# Antibody design against a Cytophagales histidine kinase

Target histidine kinase, possibly a single domain: MVDVLYVEDNPNDADIFSRLIRKLNRPITYTVISSGSEAIEYLTGKGRYEQQRTVLPKLVLMDLNLDGVSGFDVVEQARALERTRHIPIVAFSTSDNPNDIKSAYDAGINAYVVKPGSYQETGDVLEKLCDFWLGNNTRTDYK

Starting antibody Fv, numbered sequentially along each chain: VH: EVQLEQSGAELMKPGASVKISCKATGYTSDFYDIEWIKQRPGHSLEWIGEIEADSGKTYYNEKVKGKVTFTADASSNTAYMQLSSLTSEDSAVYYCARDHSGKSYWGQGTTLTVSS VL: DIELTQSPATLSVTPGDSVSLSCRASQSVGNNLHWYQQKSHESPRLLIKYASTLLSGIPSRFSGSGSGTDFTLSINSVETEDFGVYFCQQMLSLPITFGGGTKLDIK

Predicted structure:
């Protein structure tokens, strides 16, 4: 079972996530994917994942600012598919631009979190995200 | 470019204490965590722990609890590891390391020899 | 603690050979498995992050694969500068742990 899929093409932000997640008071399994095209393949079970049994994540943490296939496109693709339509998707972005936030909600995210400016604040936010989406949130099973 | 420069080799007697430094140079505004790693001759790498440079918060491998203390001086971009009550089992090369921009930077290593 | 078991302990090859190095985790680490190279008298050098992501500046003859508990580092057409020791590392949970290493030796 994969708890979190983090889609992030900035290697420093991916490393910060990995360091902070392993410091939480609960064990959390995760996969980091660095491109929107690979994220779509993972979620759809296509392309490089076609010969694997893909395990859908409990939560997708999505950086919307990806090179190539955008995070908006990944969200829209996930919402179009019966298999992934109900997976919680939380945008995790440096942008606080109201137009970006609105566009993300229109694409189908469940929540929008602006990346904090400090390592410590990022750790606090990640703990809250994991507590709610992995602990309190009730998910559907897709078959 | 980030570089990690460690203090020089140490020859110590059993029971003594030693403090190894790790100074970061270059652009360091993204300086978050410093890892400390031990490598005895012919052995693999052993994670000792880490210190968060901005908060001073520390995380230790349980195997070294009571042996090791991490500190940091943000004004000089220097992290320190103190080893106490030295034994021959502490003879090793000690590395500091950190991530920056998706890369992992390692100090040159500090050789500690504990000899009676 | 998550134990990483590397095999073989030593691999003797001729330059130009292709090789695969194995790392097995005692429990699933997802894709949180990283590969380092250490040459004699040098600090470890990160080659691959997240099982398969090759770092900038690392030759394309290196590749990584696997997820969960079974991981492979592959070197296509070994060159003389590739000899040394290779370590896998997990960063999923504390304590961070390393494998015992695979020494890549000239035959």
């Amino acid at each position: 079972m994969v708890d979190v899929l983090y889609v992030e093409d900035n290697p420093n932000d991916a490393d910060i996530f990995s360091r902070l997640i392993r410091k939480l008071n609960r064990p959390i399994t995760y996969t980091v994917i660095s491109s929107g095209s690979e994220a779509i393949e993972y979620l759809t079970g296509k392309g490089r994942y076609e010969q694997q049994r893909t395990v859908l994540p409990k939560l997708v943490l999505m950086d919307l600012n990806l090179d190539g296939v955008s995070g908006f496109d990944v969200v829209e693709q996930a919402r179009a598919l019966e298999r992934t339509r109900h997976i919680p998707i939380v945008a995790f972005s440096t942008s606080d631009n109201p137009n970006d936030i609105k566009s993300a909600y229109d694409a189908g995210i469940n929540a929008y979190v602006v990346k904090p400016g400090s390592y410590q604040e990022t750790g606090d936010v990640l703990e809250k995200l994991c507590d709610f989406w992995l602990g309190n949130n009730t998910r559907t099973d897709y078959k | 470019e980030v570089q990690l420069e460690q203090s020089g080799a140490e020859l110590m007697k059993p029971g003594a204490s030693v403090k190894i430094s790790c100074k970061a140079t270059g652009y360091t505004s993204d300086f978050y965590d410093i890892e400390w790693i031990k490598q005895r001759p012919g052995h693999s790498l052993e994670w000792i722990g880490e210190i968060e440079a901005d908060s001073g918060k520390t995380y230790y491998n349980e195997k070294v609890k009571g042996k090791v203390t991490f500190t940091a001086d943000a004004s000089s971009n220097t992290a320190y590891m103190q080893l106490s009550s030295l034994t021959s089992e502490d003879s090793a090369v000690y590395y500091c390391a950190r991530d920056h921009s998706g890369k992992s930077y390692w100090g040159q290593g500090t050789t500690l020899t504990v000899s009676s | 603690d998550i134990e990483l078991t590397q095999s073989p302990a030593t691999l003797s090859v001729t330059p130009g050979d292709s090789v695969s190095l194995s790392c097995r985790a005692s429990q699933s680490v997802g894709n949180n498995l990283h590969w380092y190279q250490q040459k004699s008298h040098e600090s470890p050098r990160l080659l691959i992050k997240y099982a398969s992501t090759l770092l900038s500046g690392i030759p394309s003859r290196f590749s990584g694969s696997g997820s969960g508990t079974d991981f492979t580092l592959s070197i296509n057409s070994v060159e003389t500068e590739d000899f040394g020791v290779y370590f896998c590392q997990q960063m999923l949970s504390l304590p961070i742990t390393f494998g015992g290493g695979t020494k890549l030796d000239i035959k």

All structures and binding effects described here are computed predictions, not measurements.

## Round 1: heavy D99Q

Heavy Asp99, in CDR-H3, formed a salt bridge with target Arg19 but sat near the like-charged Asp15. Glutamine was predicted to leave binding about the same and was not kept. It only grazed those residues, and heavy Glu35 lost its bridge to target Arg22. Relief from repulsion may have offset the lost attractions.

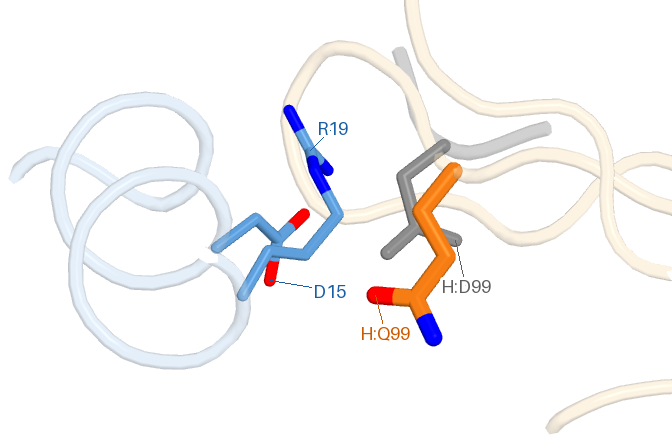
Heavy D99Q beside target Asp15 and Arg19, with the old side chain gray, the new one orange and target residues blue. The close-ups each come from a single predicted structure, whose polar contacts are dashed; the text goes by what most predictions agree on, which may be fewer bonds.

## Round 2: heavy F31Y and light M91E

Heavy Phe31, in CDR-H1, had no stable target contact, while light Met91, in CDR-L3, brushed target Arg22 and Tyr30. Together the mutations were predicted to improve binding, and this design became the template. Heavy Tyr31 packed against target Ile16 and Tyr119, while light Glu91 remained peripheral. The new packing may have helped, as might an acid near Arg22, but their effects were not separated.

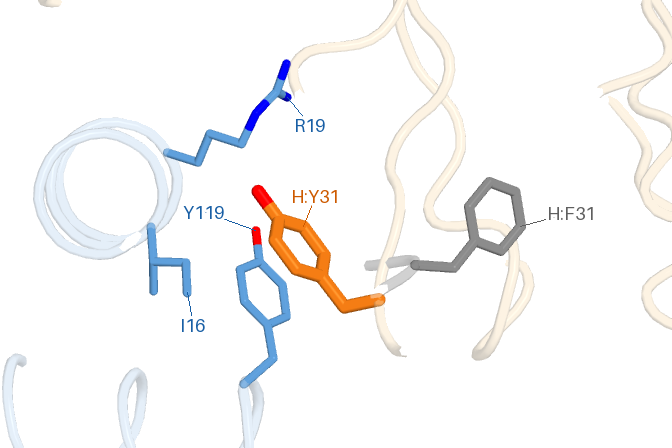
Heavy F31Y with target Ile16, Arg19 and Tyr119.

## Round 3: heavy G102T and light G30N

The backbone of heavy Gly102, in CDR-H3, hydrogen-bonded to target Asp15; light Gly30, in CDR-L1, skimmed target Tyr30 and Thr31. The pair was predicted to weaken binding greatly and was dropped. Light Asn30 packed against target Tyr30 and bonded to its backbone, but heavy Thr102 traded the Asp15 bond for contact with target Pro11. Light Glu91 also came near Asp15, so repulsion may have added to the cost.

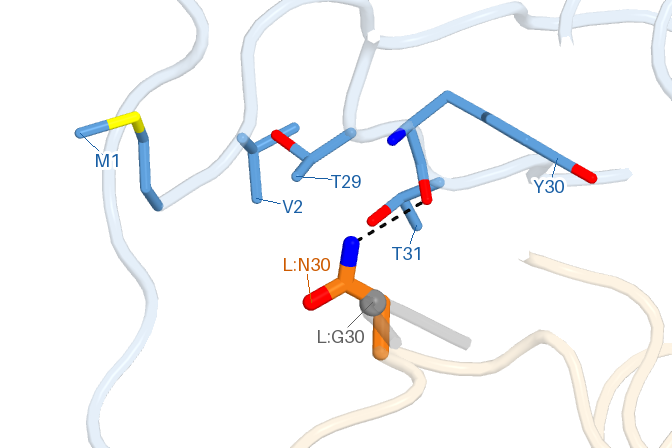
Light G30N with target Val2, Thr29, Tyr30 and Thr31.

## Round 4: heavy G102R

Heavy Gly102, with its backbone bond to target Asp15, was now mutated alone. The design was far less likely to bind, by the model, and the template stood. Arginine lay against target Pro11, losing the bond and forming no salt bridge with Asp15. Glycine probably allowed a close backbone approach that a side chain obstructed.

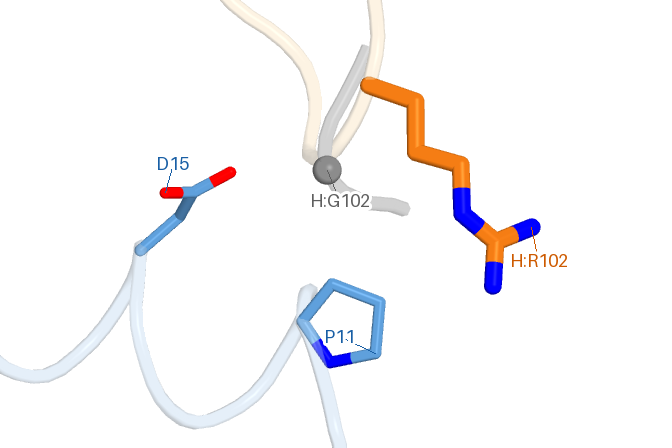
Heavy G102R near target Pro11 and Asp15.

## Round 5: light Y50H

Light Tyr50, in CDR-L2, packed against target Ala14 and Val32 and hydrogen-bonded to Ser18 and the Ala14 backbone. Predicted binding hardly changed with histidine, so tyrosine stayed. Only the Val32 packing survived, suggesting that a ring here mattered more than the hydrogen bonds.

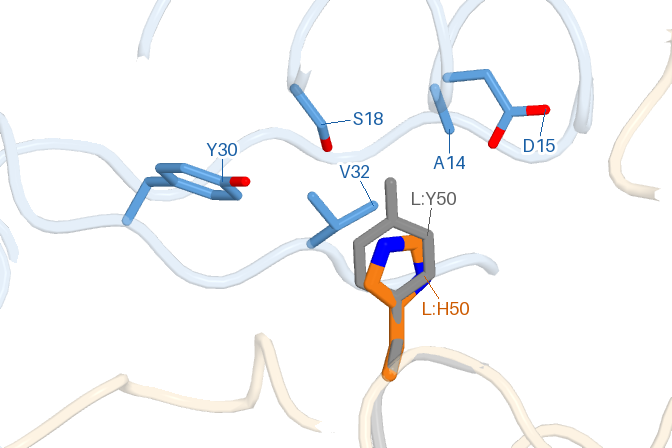
Light Y50H with target Ala14, Ser18 and Val32.

## Round 6: light N31L

Light Asn31, in CDR-L1, rested on target Thr31 and Val32 and hydrogen-bonded to the Val32 backbone. Leucine was predicted to impair binding severely and was discarded. It touched target Thr31 and Tyr42 but could not supply that bond, and light Tyr50 lost its hold on target Ala14. The target strand's backbone apparently needed a polar partner.

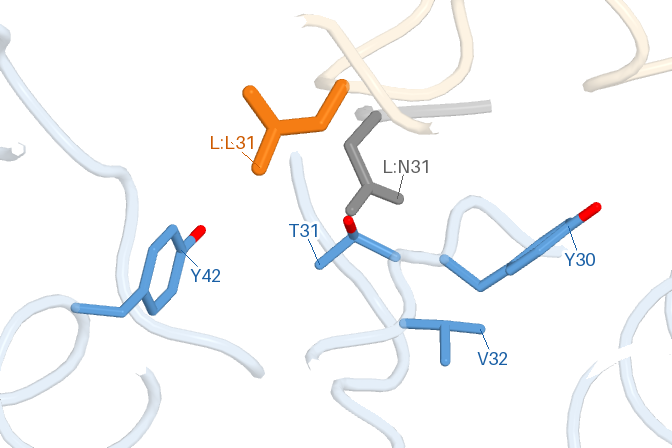
Light N31L with target Thr31, Val32 and Tyr42.

## Round 7: heavy Y31S and G102S

Heavy Tyr31 packed against target Ile16 and Tyr119, and heavy Gly102 bonded to target Asp15. The double mutant was predicted to bind more weakly and was set aside. Heavy Ser31 retained only the Tyr119 contact, while heavy Ser102, like threonine and arginine, met target Pro11 and lost the Asp15 bond. Either loss could have been responsible.

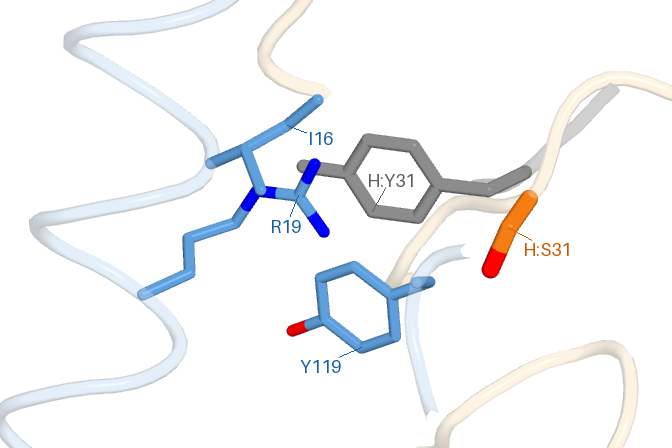
Heavy Y31S with target Ile16, Arg19 and Tyr119.

## Round 8: light G30A

Light Gly30 made only glancing contact with target Tyr30 and Thr31. Alanine was predicted to boost binding and joined the template. It also brushed target Val2, while light Asn31 stopped packing against target Val32. These contacts hardly explained the gain; alanine may have stiffened the loop while adding little bulk.

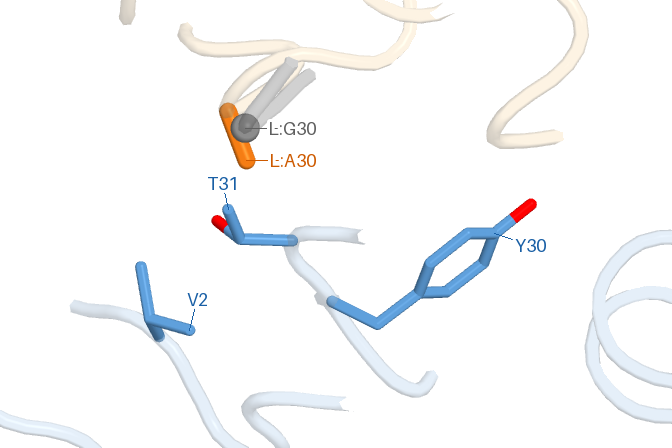
Light G30A near target Val2, Tyr30 and Thr31.

## Round 9: light Y50G and I96F

Light Tyr50 contacted target Ala14, Ser18 and Val32, while light Ile96, in CDR-L3, just reached target Arg22. Replacing both was predicted to diminish binding sharply, and neither mutation was kept. The complex could not be modelled reliably, so the new contacts were unknown. Removing one ring or crowding Arg22 with another could each have hurt.

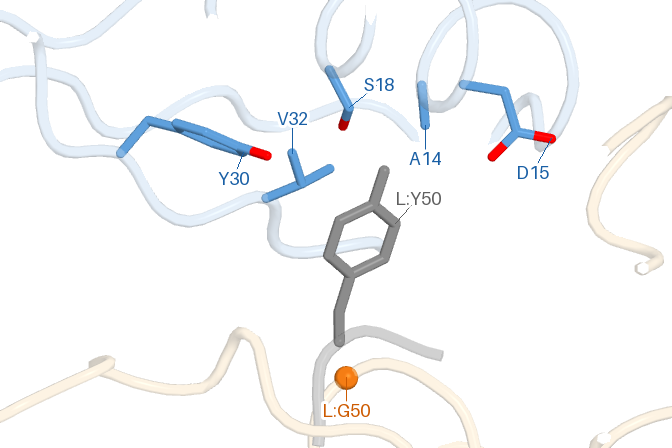
Light Y50G with target Ala14, Ser18 and Val32.

## Round 10: heavy I34M

Heavy Ile34, in CDR-H1, made no lasting contact with the target. With methionine the design was about as likely to bind, by the model, and the template was unchanged. Methionine made no stable contact either, consistent with a conservative swap outside the interface.

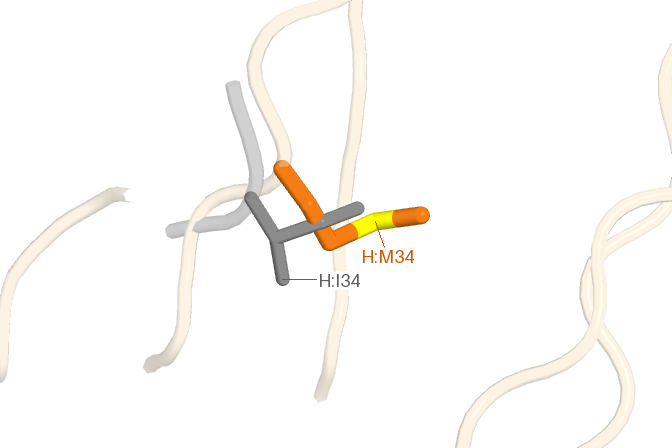
Heavy I34M, with no target residue close enough to draw.

## Round 11: light A30L

Light Ala30 lightly touched target Val2, Tyr30 and Thr31. The leucine variant was predicted to bind much more weakly, so alanine remained. Leucine packed against target Val2, Thr29 and Tyr30, and the added contact did not itself explain the decline. The site may have had room for little more than a methyl group without strain.

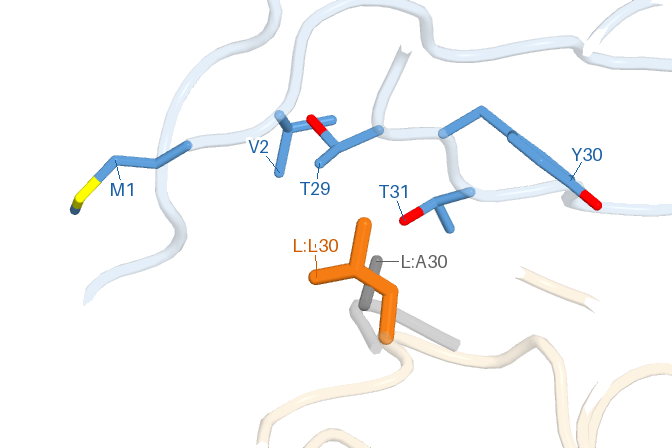
Light A30L with target Val2, Thr29 and Tyr30.

## Round 12: light I96Y

Light Ile96 sat at the fringe of target Arg22. Tyrosine was predicted to weaken binding substantially and was not adopted. It packed against Arg22 and hydrogen-bonded to it, but heavy Glu35 and Glu50 both lost their salt bridges to that arginine. The bulky ring probably displaced Arg22 from better, charged partners.

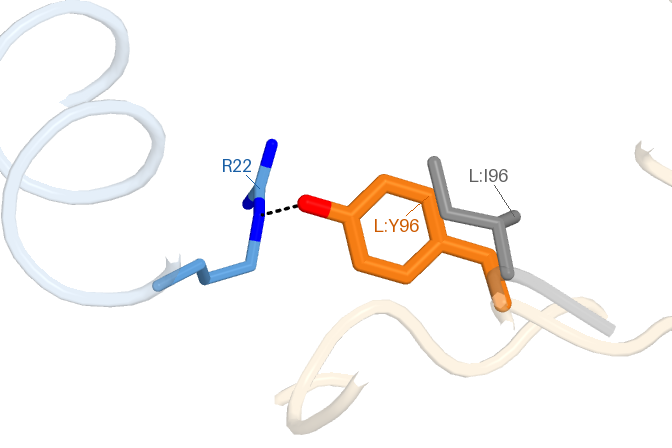
Light I96Y beside target Arg22.

## Round 13: heavy Y31F and light N32M

Heavy Tyr31 lay against target Ile16 and Tyr119; light Asn32, in CDR-L1, packed against target Tyr30 and hydrogen-bonded to its side chain and backbone. This combination was much less likely to bind, by the model, and was dropped. Heavy Phe31 again found no stable contact, and light Met32 kept only the packing. Both mutations removed polar groups, and either may have been costly.

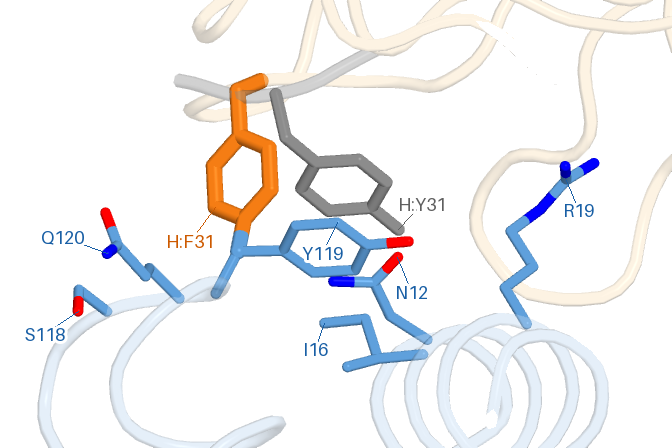
Heavy Y31F with target Ile16, Arg19 and Tyr119.

## Round 14: heavy Y32N

Heavy Tyr32, in CDR-H1, had no persistent target contact. Asparagine was predicted to strengthen binding and entered the template. It formed no stable contact itself, but neighboring heavy Tyr31 gained packing against target Arg19, while heavy Ser101 lost a backbone bond to target Asn12. The benefit was probably indirect, perhaps a better-seated CDR-H1.

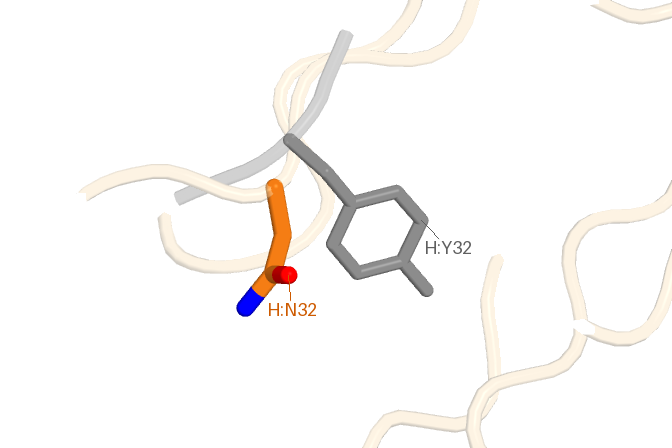
Heavy Y32N, with no target residue near enough to show.

## Round 15: light N32Y

Light Asn32 hydrogen-bonded to target Tyr30. A large drop in binding was predicted for tyrosine, which was not retained. The new ring packed against Tyr30 without the bond, and heavy Glu50 lost its bridge to target Arg22. As with methionine, packing seemed a poor substitute for a compact hydrogen-bonding group.

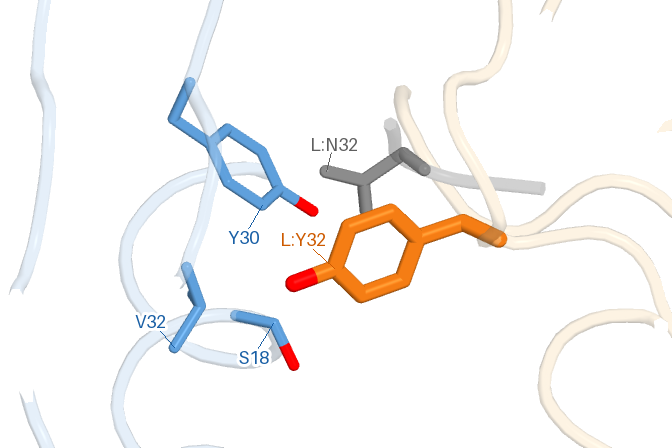
Light N32Y with target Ser18, Tyr30 and Val32.

## The final design

The best design came from round 14 and carried heavy F31Y and Y32N with light G30A and M91E: VH: EVQLEQSGAELMKPGASVKISCKATGYTSDYNDIEWIKQRPGHSLEWIGEIEADSGKTYYNEKVKGKVTFTADASSNTAYMQLSSLTSEDSAVYYCARDHSGKSYWGQGTTLTVSS VL: DIELTQSPATLSVTPGDSVSLSCRASQSVANNLHWYQQKSHESPRLLIKYASTLLSGIPSRFSGSGSGTDFTLSINSVETEDFGVYFCQQELSLPITFGGGTKLDIK

It was predicted to bind far more tightly than the starting antibody, with a confidently modelled interface.

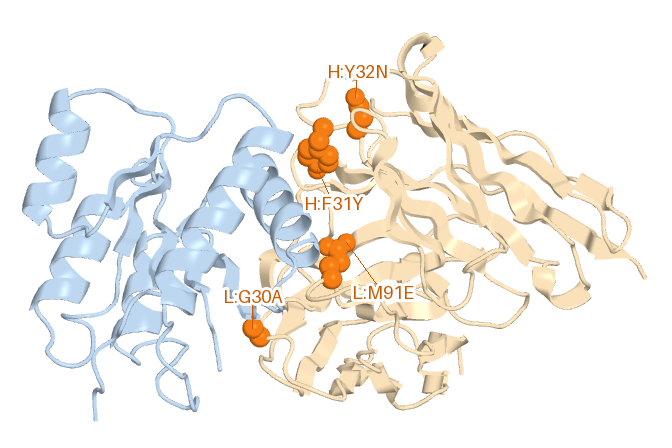
The final complex, with the target pale blue, the binder pale orange and mutated side chains as orange spheres.

## What this target wants

The predictions favor acidic side chains around the target's helical Arg19, Arg22 and Lys23. Heavy Asp33, Glu35, Glu50, Glu52 and Asp99 and light Glu91 supplied the final salt bridges there, although Asp99 was replaceable and the other heavy-chain acids were never varied. Light Lys49 paired with target Asp15.

On the same helix, the models favor tyrosine at heavy 31, against target Ile16 and Arg19 and nearby Tyr119, supported by asparagine at heavy 32. They also favor glycine at heavy 102 for its backbone bond to target Asp15. Along the target strand from Thr29 to Val32, they prefer alanine at light 30, hydrogen-bonding asparagines at light 31 and 32, and probably a ring at light 50.

The predictions argue against bulk at light 30 and 96, side chains at heavy 102, and trading the CDR-L1 hydrogen bonds for packing. Extra contact often came with weaker predicted binding, especially where it displaced an existing polar interaction.